# Side-chain swaps in a nanobody directed at RecX

The target is the regulatory protein RecX of *Haemophilus ducreyi*.

Target sequence: MPKYTAVNYLIYLLSKRDYSEYDLRNKLIQKQYDTDEIEHAIQQAQLNNWQNDERYCASFIRYRSQQGIGPRRLKQELRLKGIKDYLISEQLQNTEIDWFSLAELLFEKKRPLDWNIKVKQKMWRFMLSRGFYNEHFSHLMDLEEVSKEYE

Starting nanobody, numbered sequentially along the chain: AVQLQASGGGFVQPGGSLRLSCAASGFTFKTLINGWFRQAPGKEREFVSSITGKSGGTNYADSVKGRFTISRDNSKNTVYLQMNSLRAEDTATYYCAKIVLDSFGVRQTYWGQGTQVTVSS

Folding the sequences together gives this model.
């Protein structure tokens, strides 16, 4: 038998960080709580606003973007957290995050010393892998190319 | 500045009682949960009790149920833990916690510095 009731374990988890409903449910399943006890705990958490996927999604976007993760990758990560696509799209559309400014900060941190076709391709792949779209960083690539021509 | 001040700990014989207090100051945030946690030396911090901010619903760890009572006084922004029938295994540092939504709707947990409870003959 688990040491805690599902509600008590859920409160313990929430004392440490926010959770999506999907992740919270999986944590309770991993602790082998009965289905009825899991549903009761999740229902209590949502009734009391202890857990809320809209809030989780907004917080996740803010946190991960500060780590240099762009919107394309954020969509992928949030889907893995069980957040519905309509909520992800709504939250990314309504965010005040300036993806162009974040792309510039990331580009500057990884700015290469040399600039040639191989370096350009590598930097392009890097920015895409961090989840930025081409429109967010293509001008930075163009400016770098011009700058190196006049060195 | 937001602060939680835990107090009321001390030395007590087995079977005795203590009342812990957790006074909150500087909070303008919506409270989701007020909780008590404890940590004995060499052990992980564990859940003791909670009271829900809106409904006042309470929860207790099985090890303290029937012996401890959580309560609150909203006019003093203070949460209490009445601990009766204390046992040696209740010896720990007791921490109060407040889970809130800040002004941006972001969920935050604030912790007090803790108060020592020692149950020994």

All structures and effects on binding described here are computed, not measured.

## The CDR2 contact with target Ile11

The first variant, p.Asn59Val, alters a CDR2 residue that rests against target Ile11. Predicted binding suffers, and the starting design remains the template, the best design so far on which each variant is built. Val59 meets target Asn8, Ile11 and Tyr12, but the pose shifts and binder Leu32 and Ile33 both leave target Trp50, a loss that probably outweighs the gain.

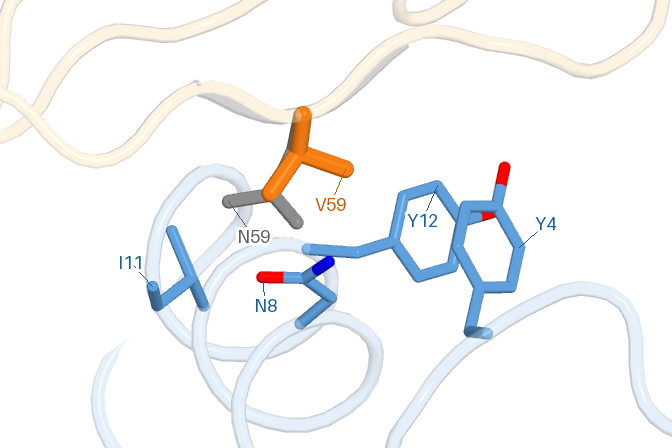
The p.Asn59Val swap near target Asn8, Ile11 and Tyr12, with the old binder laid onto the new pose, the old side chain gray, the new one orange and target residues blue. These views use one predicted model apiece and draw its polar contacts as dashes; the text goes by what most predictions agree on, which may be fewer bonds.

## CDR3 near target Leu14 and Arg55

In CDR3, p.Arg107Tyr replaces an arginine that hydrogen-bonds to the backbone of target Leu14 and lies against Arg17 and Asp18. Relative to the template, computed binding deteriorates sharply. No reliable pose emerges, so no particular contact can be blamed.

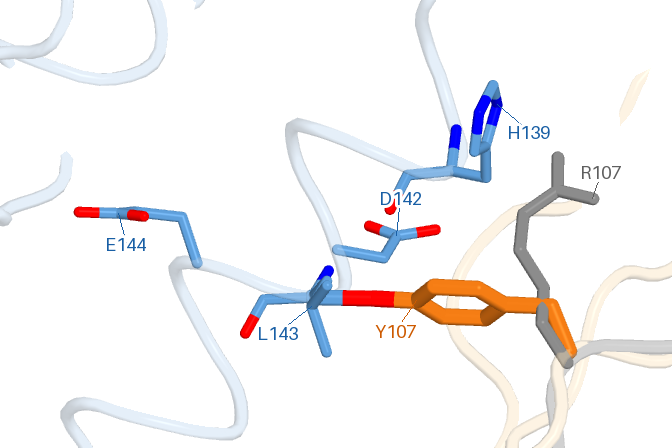
The p.Arg107Tyr swap, with the old binder laid onto the new pose and target His139, Asp142, Leu143 and Glu144 drawn.

The swap p.Gly105Tyr adds a ring where glycine only grazes target Arg55. In the model this looks like a wash, and it is not retained. Tyr105 lies against Arg55 and hydrogen-bonds to target Asn49, while binder Glu46 trades its salt bridge with target Lys3 for a hydrogen bond to Tyr4. These changes may cancel.

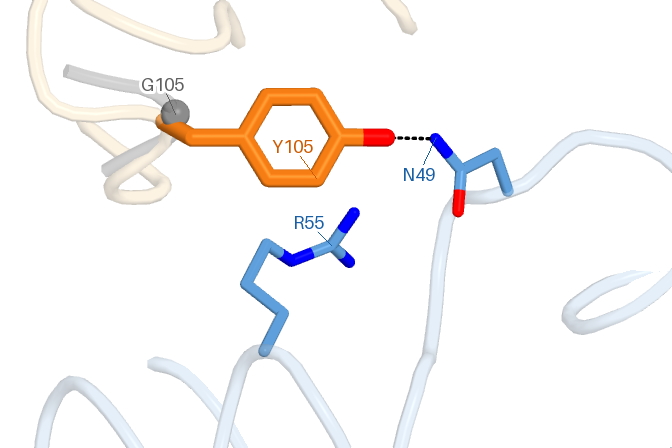
The p.Gly105Tyr swap beside target Asn49 and Arg55.

The next variant combines p.Ser55Thr, at a CDR2 residue that brushes target Asn48, with p.Arg107Gln, at the arginine bonded to the target's Leu14 backbone. The binder is predicted to be far tighter and becomes the template. Thr55 remains peripheral, whereas Gln107 hydrogen-bonds to the backbones of both target Leu14 and Arg17 and still touches Asp18. An amide can both donate and accept hydrogen bonds, which suits exposed backbone, although this pair alone cannot assign the credit.

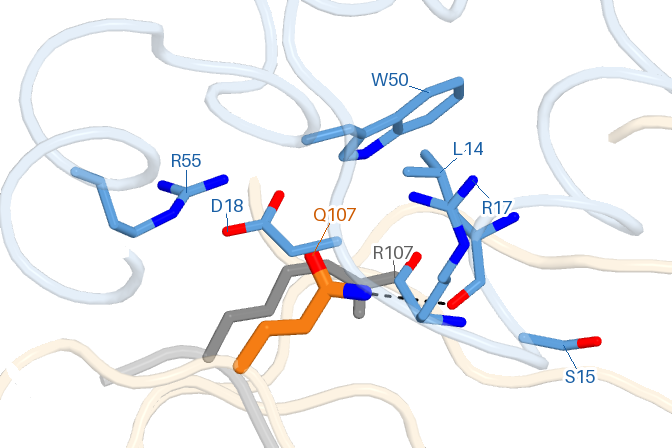
The p.Arg107Gln swap among target Leu14, Arg17, Asp18 and Arg55.

The reversion p.Gln107Arg removes that doubly bonded amide while keeping binder Thr55. Binding is expected to be far weaker than the template's, which points to glutamine as the source of the preceding gain. Arg107 bonds to the backbones of target Leu14, Arg17 and Trp50, but its charge sits close to target Arg55, and binder Leu32 loses its backbone hydrogen bond to Trp50. In this pose, repulsion and the lost bond plausibly cost more than the added contacts repay.

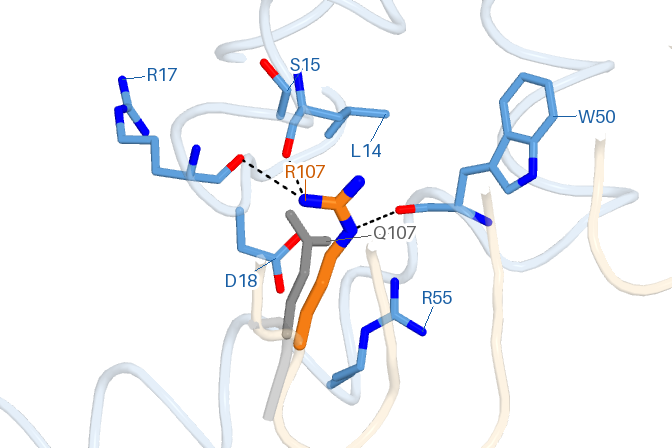
The p.Gln107Arg swap among target Leu14, Arg17, Trp50 and Arg55.

The swap p.Ile99Phe enlarges a CDR3 residue lying on target Leu14 and Ser15, and p.Gln107Leu accompanies it, replacing the backbone-bonded amide. Modelled binding suffers greatly. Phe99 additionally reaches target Ile11, while Leu107 touches Leu14 and Asp18 without hydrogen-bonding, and binder Leu32, Ser50 and Thr52 each lose a contact. Unpaired backbone groups or crowding by the ring could be responsible.

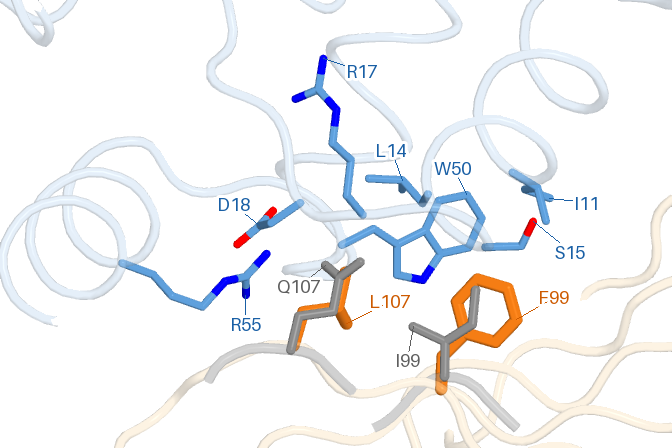
The p.Ile99Phe and p.Gln107Leu swaps near target Ile11, Leu14, Ser15 and Asp18.

## The margins of CDR2 and CDR1

In CDR2, p.Lys54Ser shortens a lysine that hydrogen-bonds to the backbone of target Leu47. Predicted binding improves slightly, and the swap joins the template. Ser54 only skims target Asn48, but binder Phe104 now settles against target Arg62. The lysine's bond was perhaps worth little, given the cost of immobilizing a long, flexible side chain.

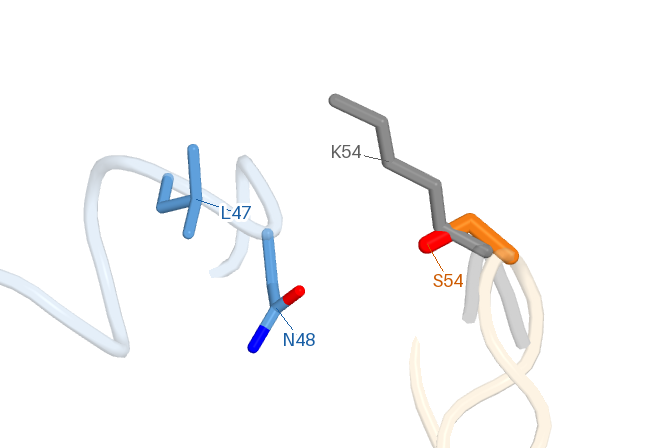
The p.Lys54Ser swap beside target Leu47 and Asn48.

The variant p.Asn34Asp introduces a charge at a CDR1 position with no stable target contact. The prediction looks like a draw, and the template stands. Asp34 likewise finds no partner, which probably explains the indifference, although binder Val106 gains a contact with target Ser59.

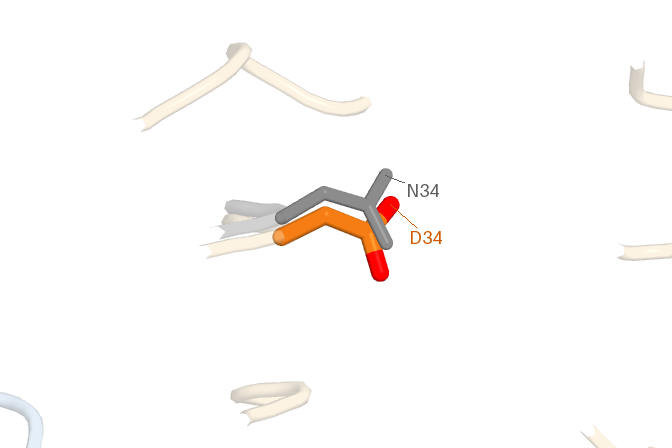
The p.Asn34Asp swap, with no target residue close enough to be drawn.

## CDR3 along the target's Arg55–Arg62 helix and Arg17 loop

The swap p.Leu101Trp enlarges a CDR3 residue that leans on target Arg55. The binder is predicted to be looser than the template. Trp101 keeps that contact, and the backbones of binder Phe104 and Gly105 gain hydrogen bonds to target Arg62 and Ser59. However, binder Leu32 leaves target Trp50 and Phe104 loses its packing against Arg62, suggesting that the indole is accommodated at the expense of other contacts.

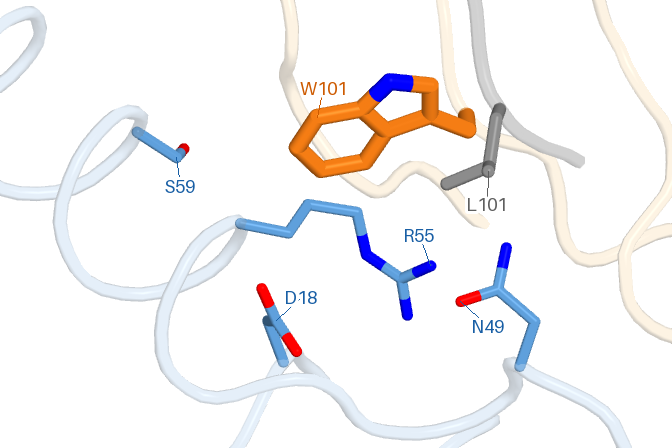
The p.Leu101Trp swap among target Asp18, Asn49, Arg55 and Ser59.

Further along the loop, p.Val106Ser replaces a valine that scarcely reaches target Ser59 and Arg62. Binding is expected to be stronger, and this variant becomes the template. Ser106 hydrogen-bonds to both residues, with no contacts changing elsewhere. A small hydroxyl group seems to match this polar helix face without demanding more room.

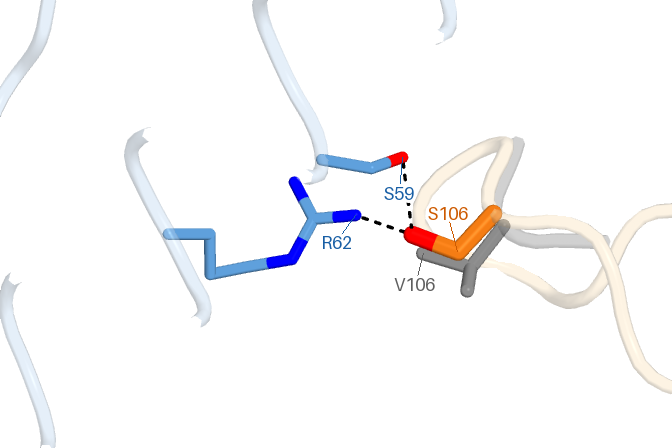
The p.Val106Ser swap beside target Ser59 and Arg62.

With p.Gln107Tyr, a ring replaces the amide bonded to the backbones of target Leu14 and Arg17. Computed binding suffers. Tyr107 lies against Leu14, Arg17 and Asp18 but keeps only the Leu14 bond. Binder Ile33, Phe47 and Ile99 each lose a contact, and new interactions from binder Glu44 to target Tyr12 and Lys16 apparently fail to compensate. Both tyrosine variants suggest that a rigid ring fits this site poorly.

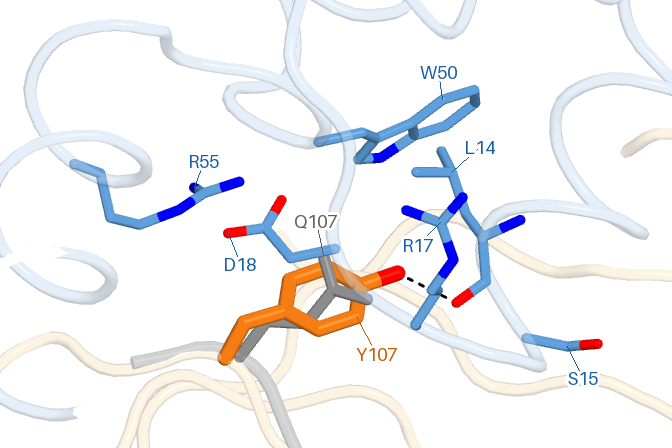
The p.Gln107Tyr swap among target Leu14, Arg17 and Asp18.

## The surface around target Asn48 and Trp50

The paired swaps p.Leu32Ile and p.Phe104Trp alter residues resting on target Trp50 and Arg62, respectively. Predicted binding persists essentially unchanged, and neither is kept. Both contacts survive, and Trp104 adds a backbone hydrogen bond to Arg62, while binder Phe47 loses its packing against target Tyr4. Similar side chains appear to do similar work here.

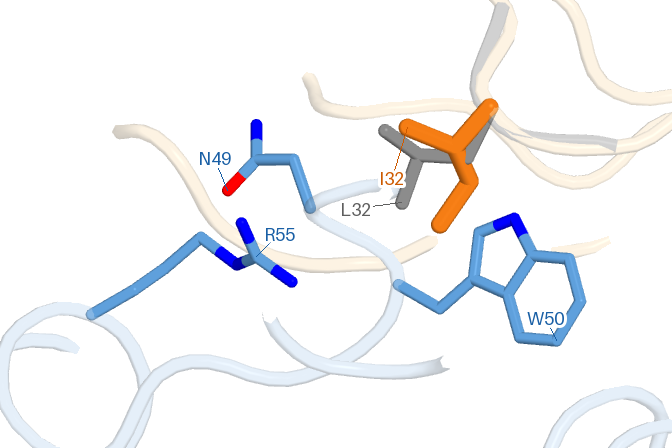
The p.Leu32Ile swap near target Asn49, Trp50 and Arg55.

In CDR2, p.Thr52Asn changes a residue that sits against target Asn48 and Trp50. The modelled result looks like an even trade, so threonine stays. Asn52 keeps the Trp50 contact and exchanges packing on Asn48 for a hydrogen bond, which may gain little over bonding to water.

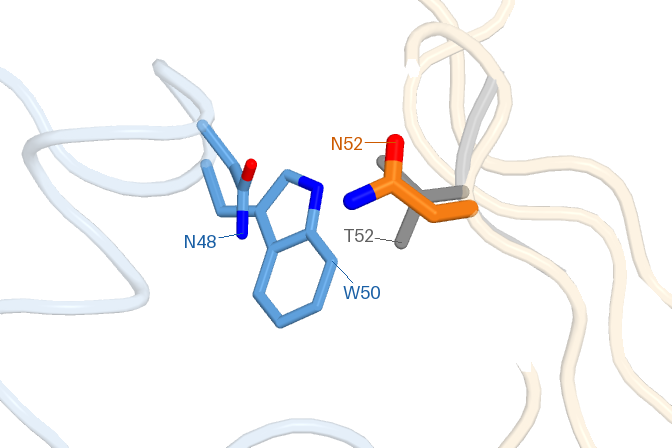
The p.Thr52Asn swap beside target Asn48 and Trp50.

The same p.Thr52Asn swap is next combined with p.Asn59Leu, at the asparagine touching target Ile11. The binder is predicted to be slightly looser. Asn52 behaves as before, but Leu59 only brushes target Val7, Asn8, Ile11 and Trp50. Binder Ser50 loses Ile11, and binder Glu46 and Ala61 take over from Phe47 at target Tyr4. Since p.Thr52Asn alone is neutral, leucine is the likelier cause, disturbing other contacts as valine does at this position.

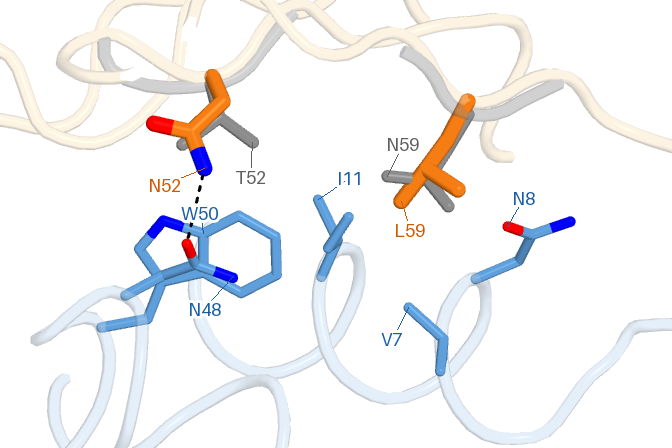
The p.Thr52Asn and p.Asn59Leu swaps near target Asn8, Ile11, Asn48 and Trp50.

Another variant joins p.Thr55Asn, at the fringe of target Asn48, to p.Gln107Asn, which shortens the amide bonded to target Leu14 and Arg17. Binding is expected to be on par with the template, which is retained. Asn55 hydrogen-bonds to Asn48, while Asn107 stays against target Asp18 and switches its bonds to target Arg55 and the Trp50 backbone. The new bonds may offset those lost.

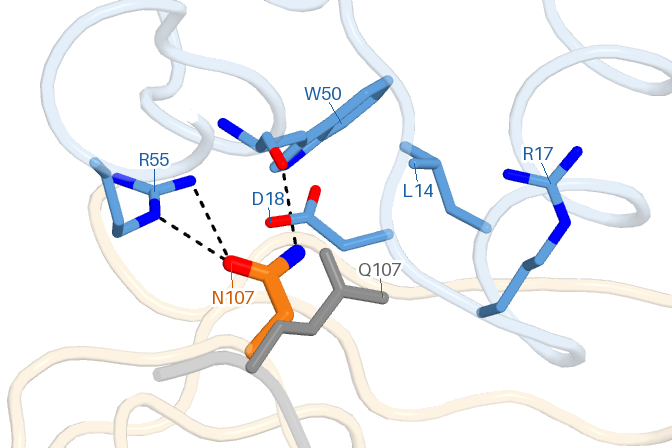
The p.Gln107Asn swap among target Leu14, Arg17, Asp18, Trp50 and Arg55.

The swaps p.Ile33Met and p.Gly105Phe alter a CDR1 residue seated on target Ile11 and Trp50 and a glycine that grazes target Arg55 and Ser59. Predicted binding suffers. Met33 keeps both partners and Phe105 gains no firm contact, while binder Leu32 moves from target Trp50 to Asn49 and binder Ile99 leaves target Leu14 and Ser15. The lost packing probably matters, but neither swap can be singled out.

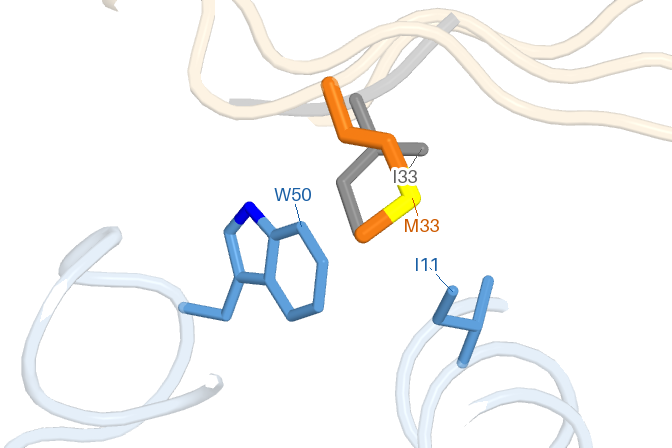
The p.Ile33Met swap beside target Ile11 and Trp50.

## CDR3 and the target's arginines

The pair p.Gly105Asn and p.Gln107Arg replaces the same lightly engaged glycine and the glutamine bonded to target Leu14 and Arg17. Computed binding remains about the same, and neither swap is adopted. Asn105 lies against target Arg55, while Arg107 bonds to the Leu14 backbone and touches Arg17 and Asp18. The close approach of like charges seen in the earlier reversion is absent, so the cost of arginine seems to depend on context, perhaps on Asn105 or the serines acquired since.

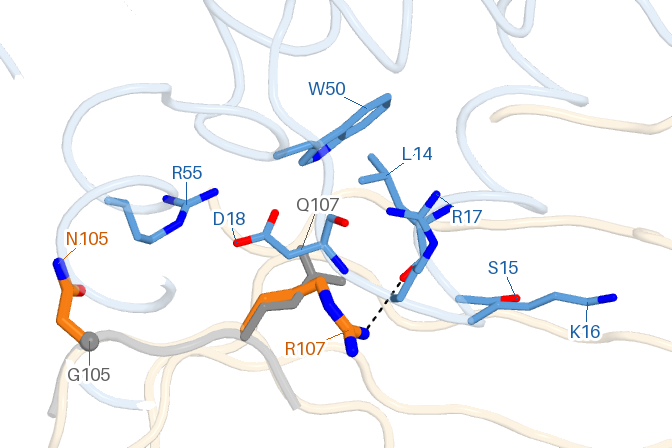
The p.Gly105Asn and p.Gln107Arg swaps near target Leu14, Arg17, Asp18 and Arg55.

The swap p.Ser106Glu places an acid where serine hydrogen-bonds to target Ser59 and Arg62. In the model this looks like a large step backward. Glu106 forms a salt bridge with Arg62 but merely touches Ser59, while binder Leu32 loses target Trp50 and binder Phe47 loses target Tyr4. The longer side chain may satisfy the charge only by unseating other parts of the interface.

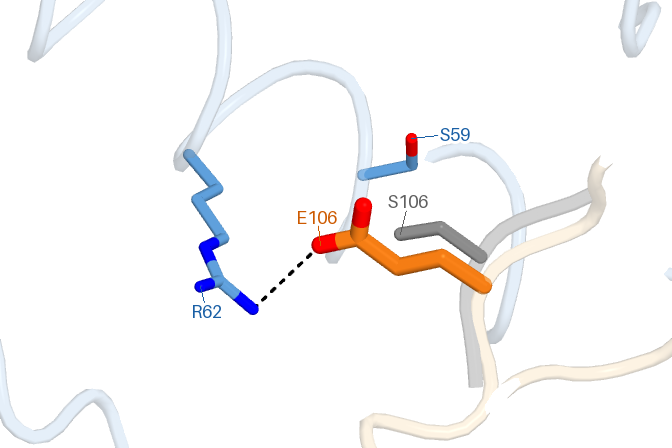
The p.Ser106Glu swap beside target Ser59 and Arg62.

## The interface as a whole

The best design carries p.Lys54Ser, p.Ser55Thr, p.Val106Ser and p.Arg107Gln. It is predicted to bind far better than the starting nanobody, and its interface is modelled with confidence.

Final sequence: AVQLQASGGGFVQPGGSLRLSCAASGFTFKTLINGWFRQAPGKEREFVSSITGSTGGTNYADSVKGRFTISRDNSKNTVYLQMNSLRAEDTATYYCAKIVLDSFGSQQTYWGQGTQVTVSS

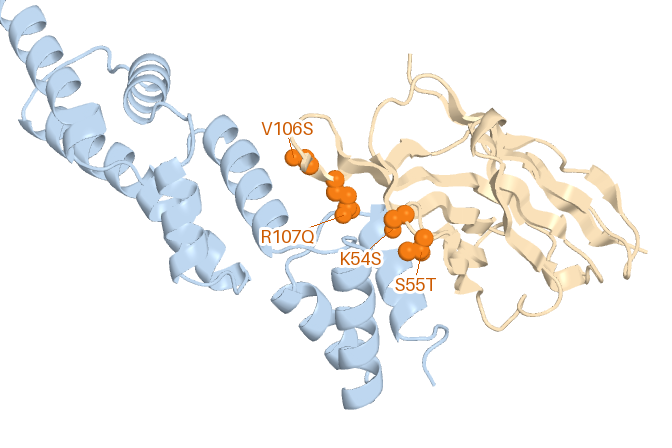
The whole final complex, with the target pale blue, the binder pale orange and side chains that differ from the start as orange spheres.

The predictions favor a binder that preserves a largely hydrophobic footprint on target Ile11, Tyr12, Leu14, Ser15 and Trp50. Binder Leu32, Ile33 and Ile99 supply it together with framework Phe37, Phe47 and Trp111, while Leu101 and Phe104 cover target Arg55 and Arg62. The clearest gains come from neutral polar side chains in CDR3: glutamine at binder position 107 for the backbone of target Leu14 and Arg17, and serine at 106 for target Ser59 and Arg62. Serine at binder position 54 is slightly preferred to lysine.

On the binder, the predictions disfavor tyrosine at 107, arginine there when it approaches target Arg55, glutamate at 106, tryptophan at 101, and valine or probably leucine at 59. They favor side chains that pair with the target's polar groups while leaving the existing packing in place, since a new contact seldom pays when established ones are lost.